A leucine in a loop of the target, a winged helix-turn-helix transcriptional regulator from Bacteroidales, lies where the CDR1, CDR3 and framework of a designed nanobody converge. Around it are a valine, a glycine-rich loop and several charged side chains. All structures and outcomes described here come from computation rather than experiment.

The target sequence: MRTEPKPNQNRTKTEQKNQIIDLIRTNVLITRIELAKQLGLHESSVQRRLDALVREGRLHHIGPTNGGSWEVIE

The starting nanobody: QVQLQESGGGLVQAGGSLRLSCAASGTDSTFIIMGWYRQAPGKERELVAGIYSGGNTRYADSVKSRFTISRDNAKNTVYLQMNSLKPEDTAVYYCAAMDESNQDELYWGQGTQVTVSS

A model of the two together, with the target as the first chain:
Amino acid sequence: MRTEPKPNQNRTKTEQKNQIIDLIRTNVLITRIELAKQLGLHESSVQRRLDALVREGRLHHIGPTNGGSWEVIE
Amino acid sequence: QVQLQESGGGLVQAGGSLRLSCAASGTDSTFIIMGWYRQAPGKERELVAGIYSGGNTRYADSVKSRFTISRDNAKNTVYLQMNSLKPEDTAVYYCAAMDESNQDELYWGQGTQVTVSS
């Protein structure tokens, strides 16, 4: 079985990324735990979405590598 | 133990101004973000303004152009200048801060009441 996600799964991940952007934009002090709670995701999934958003240039990570926070790039 | 102490709240006439201060003590830690939330009776707590340690700011749409957030990193203090106040700004205002080393926890102040009379 291929490991590539199906188109519907890509749309779901895209929606989660958009939700994260909206949550951070409206609540810049939102914690990673609260992001996970509001999206109904495990923290590891939230972390993977945050990392993807940084790679895509939609978030900017600020602070130390094993901490810090994220700023939405407008 | 980190403590956040707000000051500067009170009663003010509509159109007036207030300046809130929030000083952090009990740590030498750097706060990656500091900010202000507010909660009016019967409403959920909402972000008012946030400021990153590098100086970038974010504001709720309802307060843009009227409120200005600033910080003094040497004093571990964040300020909220509130101009052109409206009755709908009436709320308890809470200071919040996030340590750069712990993105899973916020520190909160006890809150300061702001009341804007018409």

Numbering is sequential along each chain and follows no antibody scheme. The leucine is target Leu29.

The first mutant combines G50N in CDR2 with D104S in CDR3. Binder Gly50 grazes target Val28 and Leu29, while binder Asp104 forms a salt bridge with target Arg32, rests against target Ile33 and lies near the like charge of target Glu43. Predicted binding strength is far lower than for the starting design. No reliable pose emerges, so the cause is uncertain, although serine cannot replace the charge that pairs with the arginine.

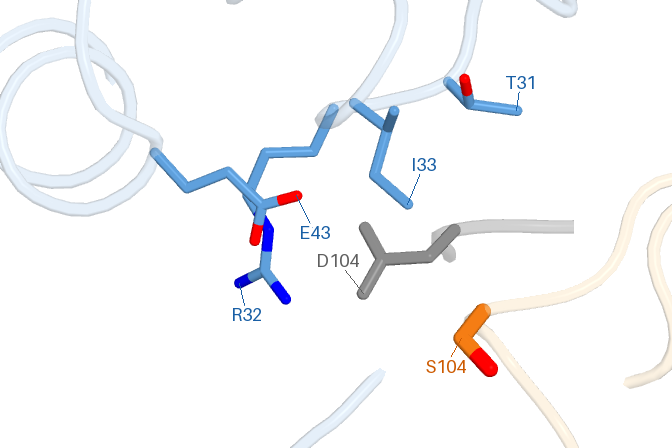
D104S is overlaid on the earlier pose near target Arg32, Ile33 and Glu43, with the old side chain gray, the new one orange and the target's residues blue. Here and below, any dashes link polar atoms that lie close in one sampled model; some don't hold up in repeat predictions, and the text doesn't count them.

D28G and I32P both alter CDR1, where Asp28 has no steady partner and Ile32 leans on target Ile62 and Ser69. This binder is a weaker predicted hit than the starting design. The proline keeps only the Ile62 contact. Binder Met98 and Glu100 gain contacts, but binder Gln103 loses its packing against target Arg32 and its hydrogen bond to the target Gly67 backbone, losses that may outweigh the gains.

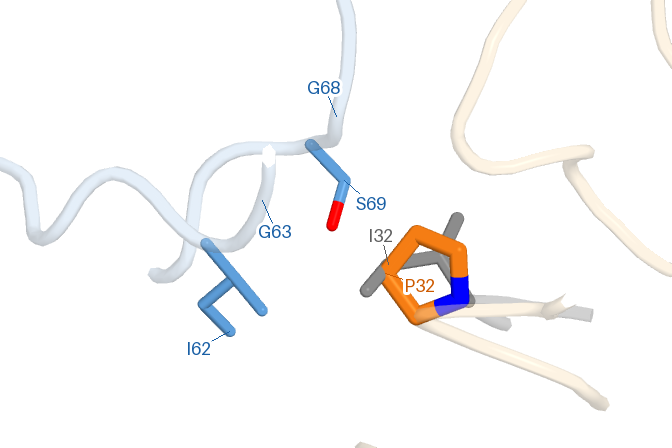
I32P is shown with target Ile62, Gly63, Gly68 and Ser69.

G35A adds a methyl group in CDR1, where Gly35 just brushes target Leu29, and D104I replaces the partner of target Arg32. Taken together, they are predicted to disfavor binding strongly. The model finds no convincing placement, perhaps because isoleucine leaves the arginine's charge unanswered or because the methyl lacks room.

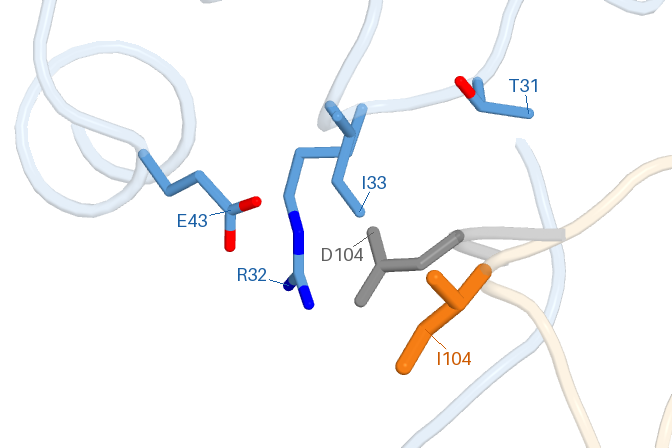
D104I is overlaid on the earlier pose beside target Arg32 and Ile33.

Y52L and R58S change CDR2. Binder Tyr52 lies against target Ile62 and Glu71 and hydrogen-bonds to the target Trp70 backbone. Binder Arg58 touches target Val28, bonds to the target Val72 backbone and pairs with target Glu74. The mutant is expected to engage the target far less tightly than the starting design does. Its pose is unresolved, but leucine lacks tyrosine's hydroxyl and serine lacks arginine's reach and charge, and either loss could matter.

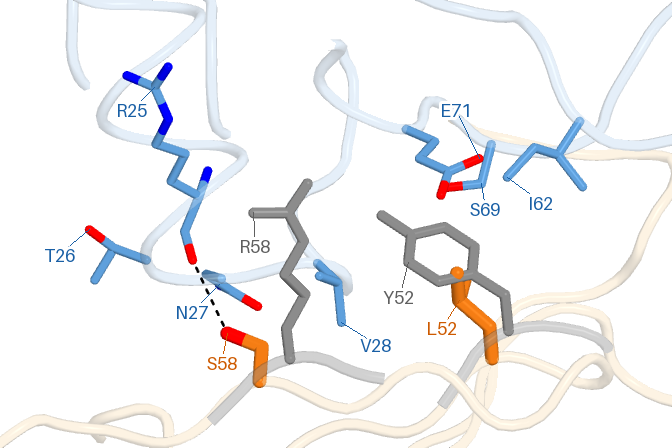
Y52L and R58S are shown with target Arg25, Val28, Ile62 and Glu71.

R58K exchanges that same arginine for lysine, while L106M replaces a CDR3 leucine resting on target Leu29. Carrying both, the binder is predicted to attach far less firmly, and it has no dependable pose. Since charge and hydrophobicity are largely preserved, side-chain shape may matter at one or both positions.

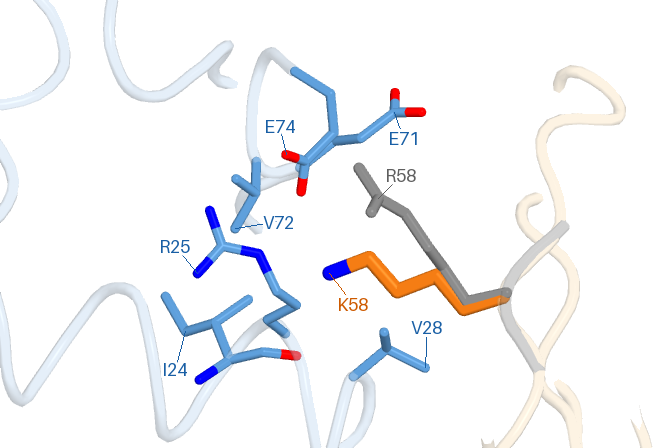
R58K is overlaid on the earlier pose near target Val28, Val72 and Glu74.

G35W and M98K converge on target Leu29, which binder Gly35 skims and CDR3 Met98 covers along with target Thr31. Computed binding strength falls far below that of the starting design. No trustworthy complex results. Plausibly the indole is too bulky, or the lysine's charge is costly to bury against a leucine.

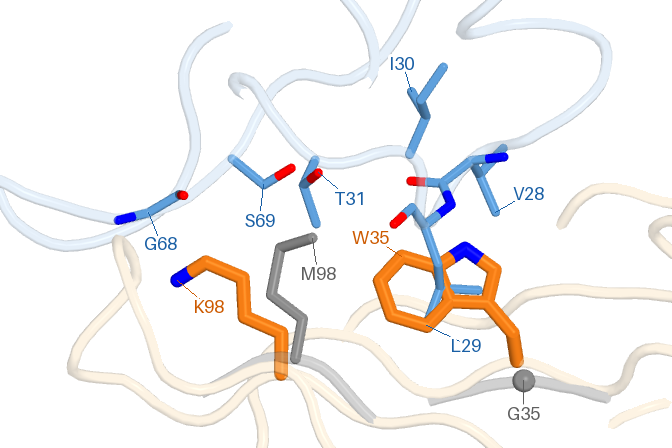
G35W and M98K are overlaid on the earlier pose around target Leu29 and Thr31.

E100L and D104W make two CDR3 acids hydrophobic. Binder Glu100 touches target Pro64 and shares a backbone hydrogen bond with target Gly68, and binder Asp104 pairs with target Arg32. The mutant is a much weaker predicted hit than the starting design. Its contacts cannot be assigned, though removal of the salt bridge is again a candidate cause.

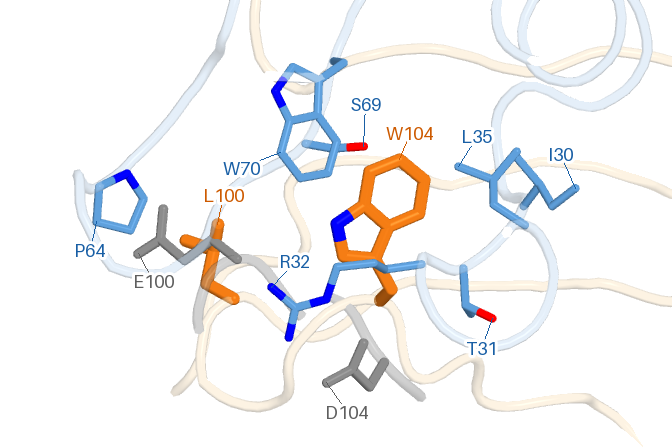
E100L and D104W are overlaid on the earlier pose near target Arg32, Pro64 and Trp70.

N56M replaces a CDR2 asparagine hydrogen-bonded to target Glu71, and L106T shortens a side chain lying on target Leu29. In the model, the pair appears to disfavor binding heavily. The pose is uncertain, but methionine cannot donate that hydrogen bond, and threonine probably covers the leucine less well.

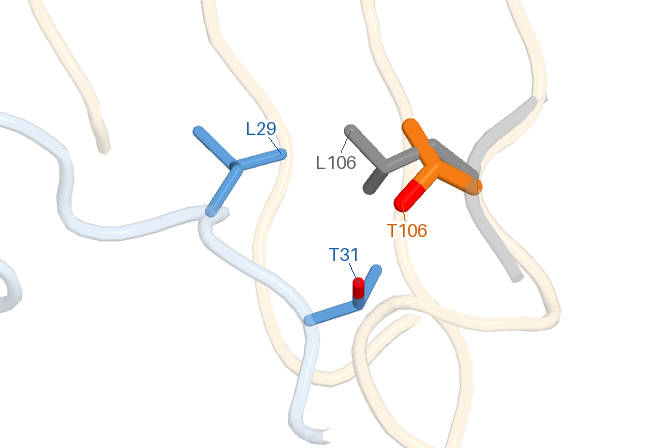
L106T is overlaid on the earlier pose beside target Leu29 and Thr31.

G35N and E105V alter marginal contacts, those of binder Gly35 with target Leu29 and of CDR3 Glu105 with target Thr31. This binder is predicted to engage far less tightly than the starting design, with no settled orientation. Every enlargement of Gly35 so far has fared similarly, which suggests limited space, although each came with another substitution.

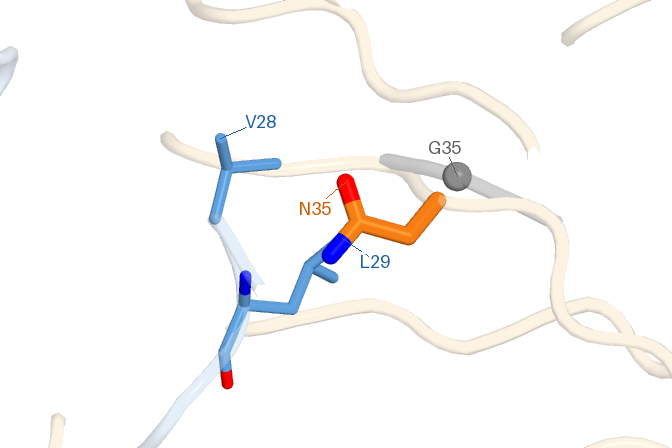
G35N is overlaid on the earlier pose beside target Val28 and Leu29.

I32P returns alongside Q103P in CDR3. Binder Ile32 meets target Ile62 and Ser69, while binder Gln103 lies against target Arg32, Gly67 and Trp70 and bonds to the backbones of the first two. With both prolines, the binder is expected to attach more firmly, and it becomes the best design so far. Binder Pro32 now rests on target Gly68 and Ser69. Binder Pro103 gives up the Gly67 hydrogen bond but retains the packing and the backbone bond to Arg32, and binder Tyr52 gains packing against target Trp70. The prolines may stiffen the loops in a suitable shape, though neither is tested alone.

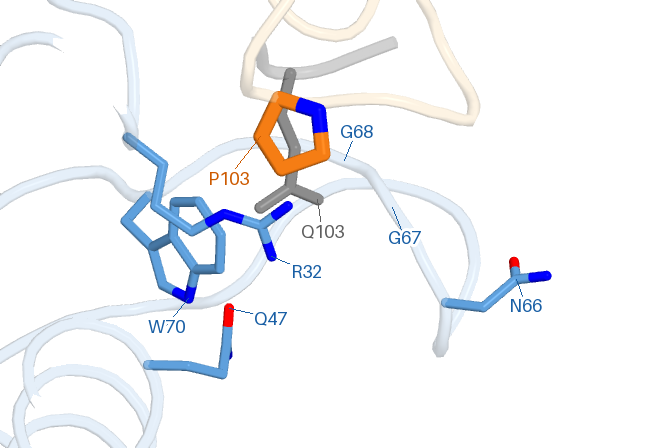
Q103P is shown with target Arg32, Gly67 and Trp70.

On this background, M34L changes a CDR1 residue that scarcely reaches target Leu29, and L106Y enlarges one that now covers target Leu29 and Thr31. Predicted binding strength is far lower than for the best design so far. No clear pose is found, possibly because an aromatic ring does not fit the space that leucine fills.

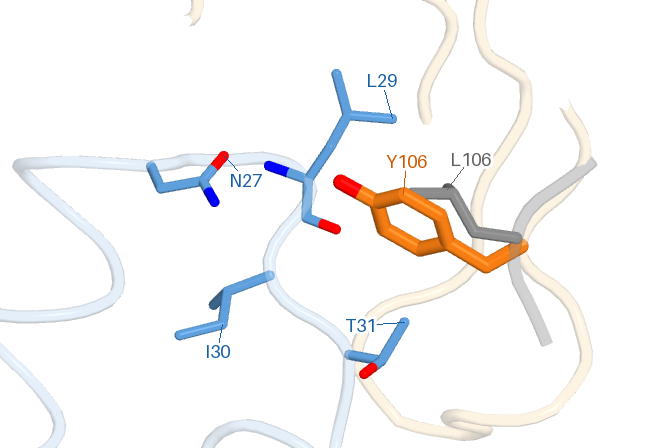
L106Y is overlaid on the earlier pose near target Leu29 and Thr31.

G54S alters a CDR2 glycine with no steady contact, and S101R lengthens a CDR3 serine that grazes target Asn66 and Gly67. The mutant is a stronger predicted hit than the best design so far, and both substitutions are kept. Binder Arg101 lies against target Pro64 and hydrogen-bonds to target Asn66, while binder Ser54 only brushes target Ile62 and Glu71. Arginine's long aliphatic stem and polar tip seem suited to this loop, but the serine may also contribute.

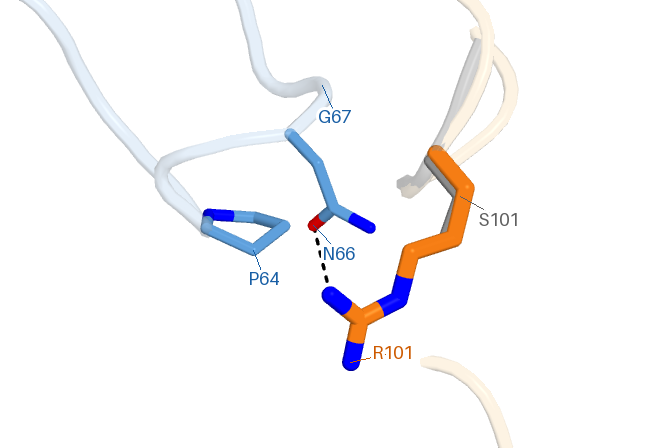
S101R is shown with target Pro64, Asn66 and Gly67.

G35N and L106E introduce polar groups where binder Gly35 skims target Leu29 and binder Leu106 covers it. Together they are computed to disfavor binding sharply relative to the best design so far. The complex is poorly defined, but a carboxylate is probably an unsuitable neighbor for the leucine, and the asparagine may crowd it.

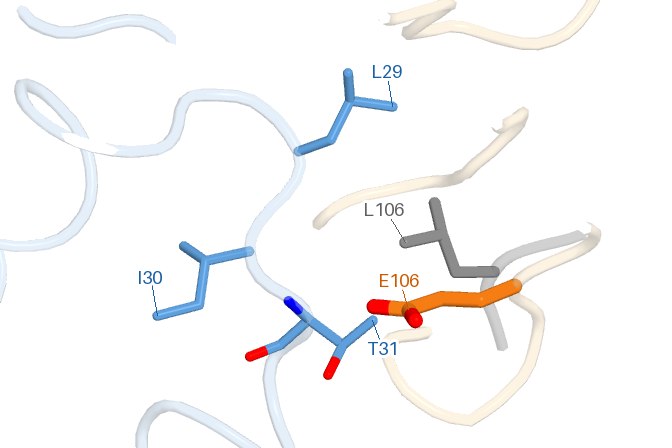
L106E is overlaid on the earlier pose near target Leu29, Ile30 and Thr31.

N56F replaces the hydrogen-bond partner of target Glu71. D104T replaces the aspartate that pairs with target Arg32 and by now also bonds to the target Ile33 backbone. The binder bearing both is modelled as engaging far less tightly than the best design so far. It has no credible pose, which would fit the loss of polar anchors in both CDR2 and CDR3.

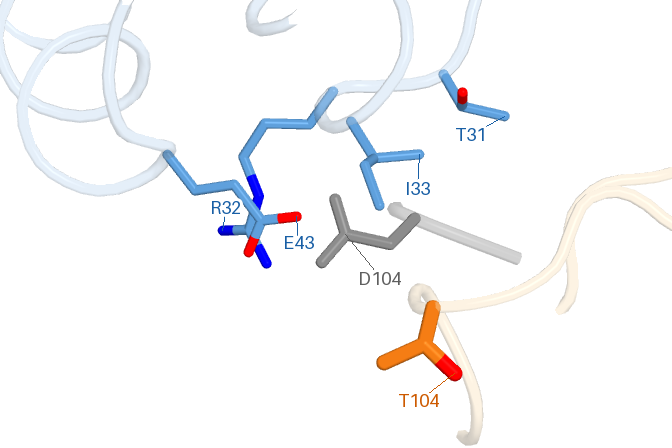
D104T is overlaid on the earlier pose beside target Arg32, Ile33 and Glu43.

I33L and M34Y are neighbors in CDR1, where Ile33 sits on target Val28 and Leu29 and Met34 lightly touches the latter. Carrying them, the binder is predicted to attach far less firmly than the best design so far. Both new residues keep their predecessors' contacts, and the framework gains contacts with target Thr26 and Leu29. However, binder Pro32 loses target Gly68 and Ser69, and binder Tyr52 loses its packing against target Trp70, suggesting a shift in how the loops are seated.

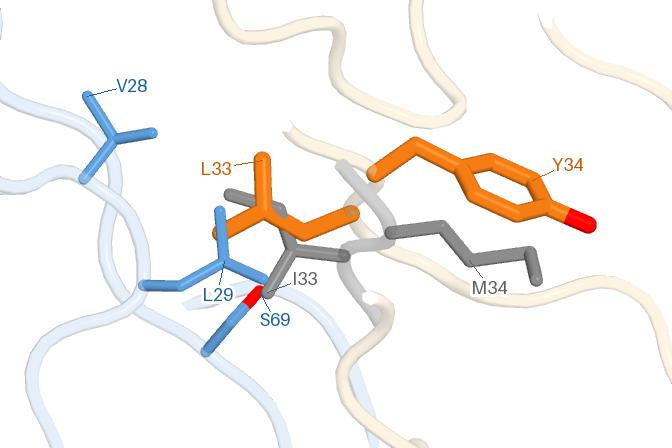
I33L and M34Y are shown with target Val28, Leu29 and Ser69.

I33V trims the isoleucine on target Val28 and Leu29, and E105Y replaces the glutamate that grazes target Thr31. Predicted binding strength is higher than for the best design so far, and both substitutions are kept. Each new residue has the same contacts as the old, so the local picture does not explain the gain. Elsewhere, binder Tyr52 reaches target Val28, binder Leu47 moves from Val28 to target Asn27, and binder Arg58 recovers its starting salt bridge with target Glu74, perhaps reflecting a small resettling of the interface.

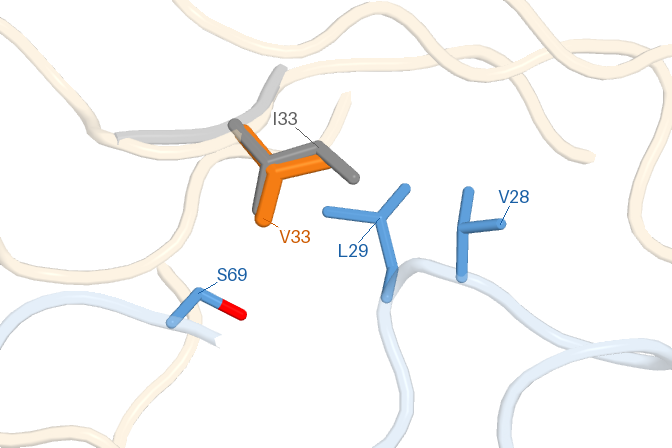
I33V is shown with target Val28, Leu29 and Ser69.

This mutant is the best design overall. It carries I32P, I33V, G54S, S101R, Q103P and E105Y, has a confidently modelled interface, and is predicted to bind far better than the starting nanobody.

Its sequence: QVQLQESGGGLVQAGGSLRLSCAASGTDSTFPVMGWYRQAPGKERELVAGIYSSGNTRYADSVKSRFTISRDNAKNTVYLQMNSLKPEDTAVYYCAAMDERNPDYLYWGQGTQVTVSS

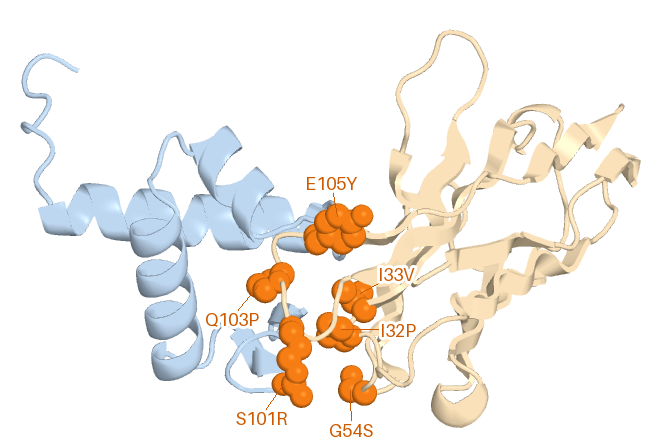
The final complex is shown with the target pale blue, the binder pale orange and the side chains that differ from the start as orange spheres.

The predictions favor a binder that covers target Val28, Leu29 and Thr31 with moderately sized hydrophobic side chains, here Val33, Met98 and Leu106, helped by framework Tyr37, which also hydrogen-bonds to target Asn27. Around that patch they favor matched polar partners: binder Asp104 for target Arg32, binder Arg58 for target Glu74, binder Asn56 for target Glu71, and binder Tyr52 for the target Trp70 backbone. Along the target's stretch from Pro64 to Trp70, they favor the binder's Pro32 and Pro103 together, its backbone bond at Glu100 and a long hydrogen-bond donor at position 101.

Because every mutant changes two residues, conclusions about single positions remain inferences. Within that limit, the predictions argue against removing the binder's charge at 104, enlarging its Gly35 or Gly50, exchanging its Met34 or Leu106, replacing its CDR2 polar anchors, or placing a charge against target Leu29.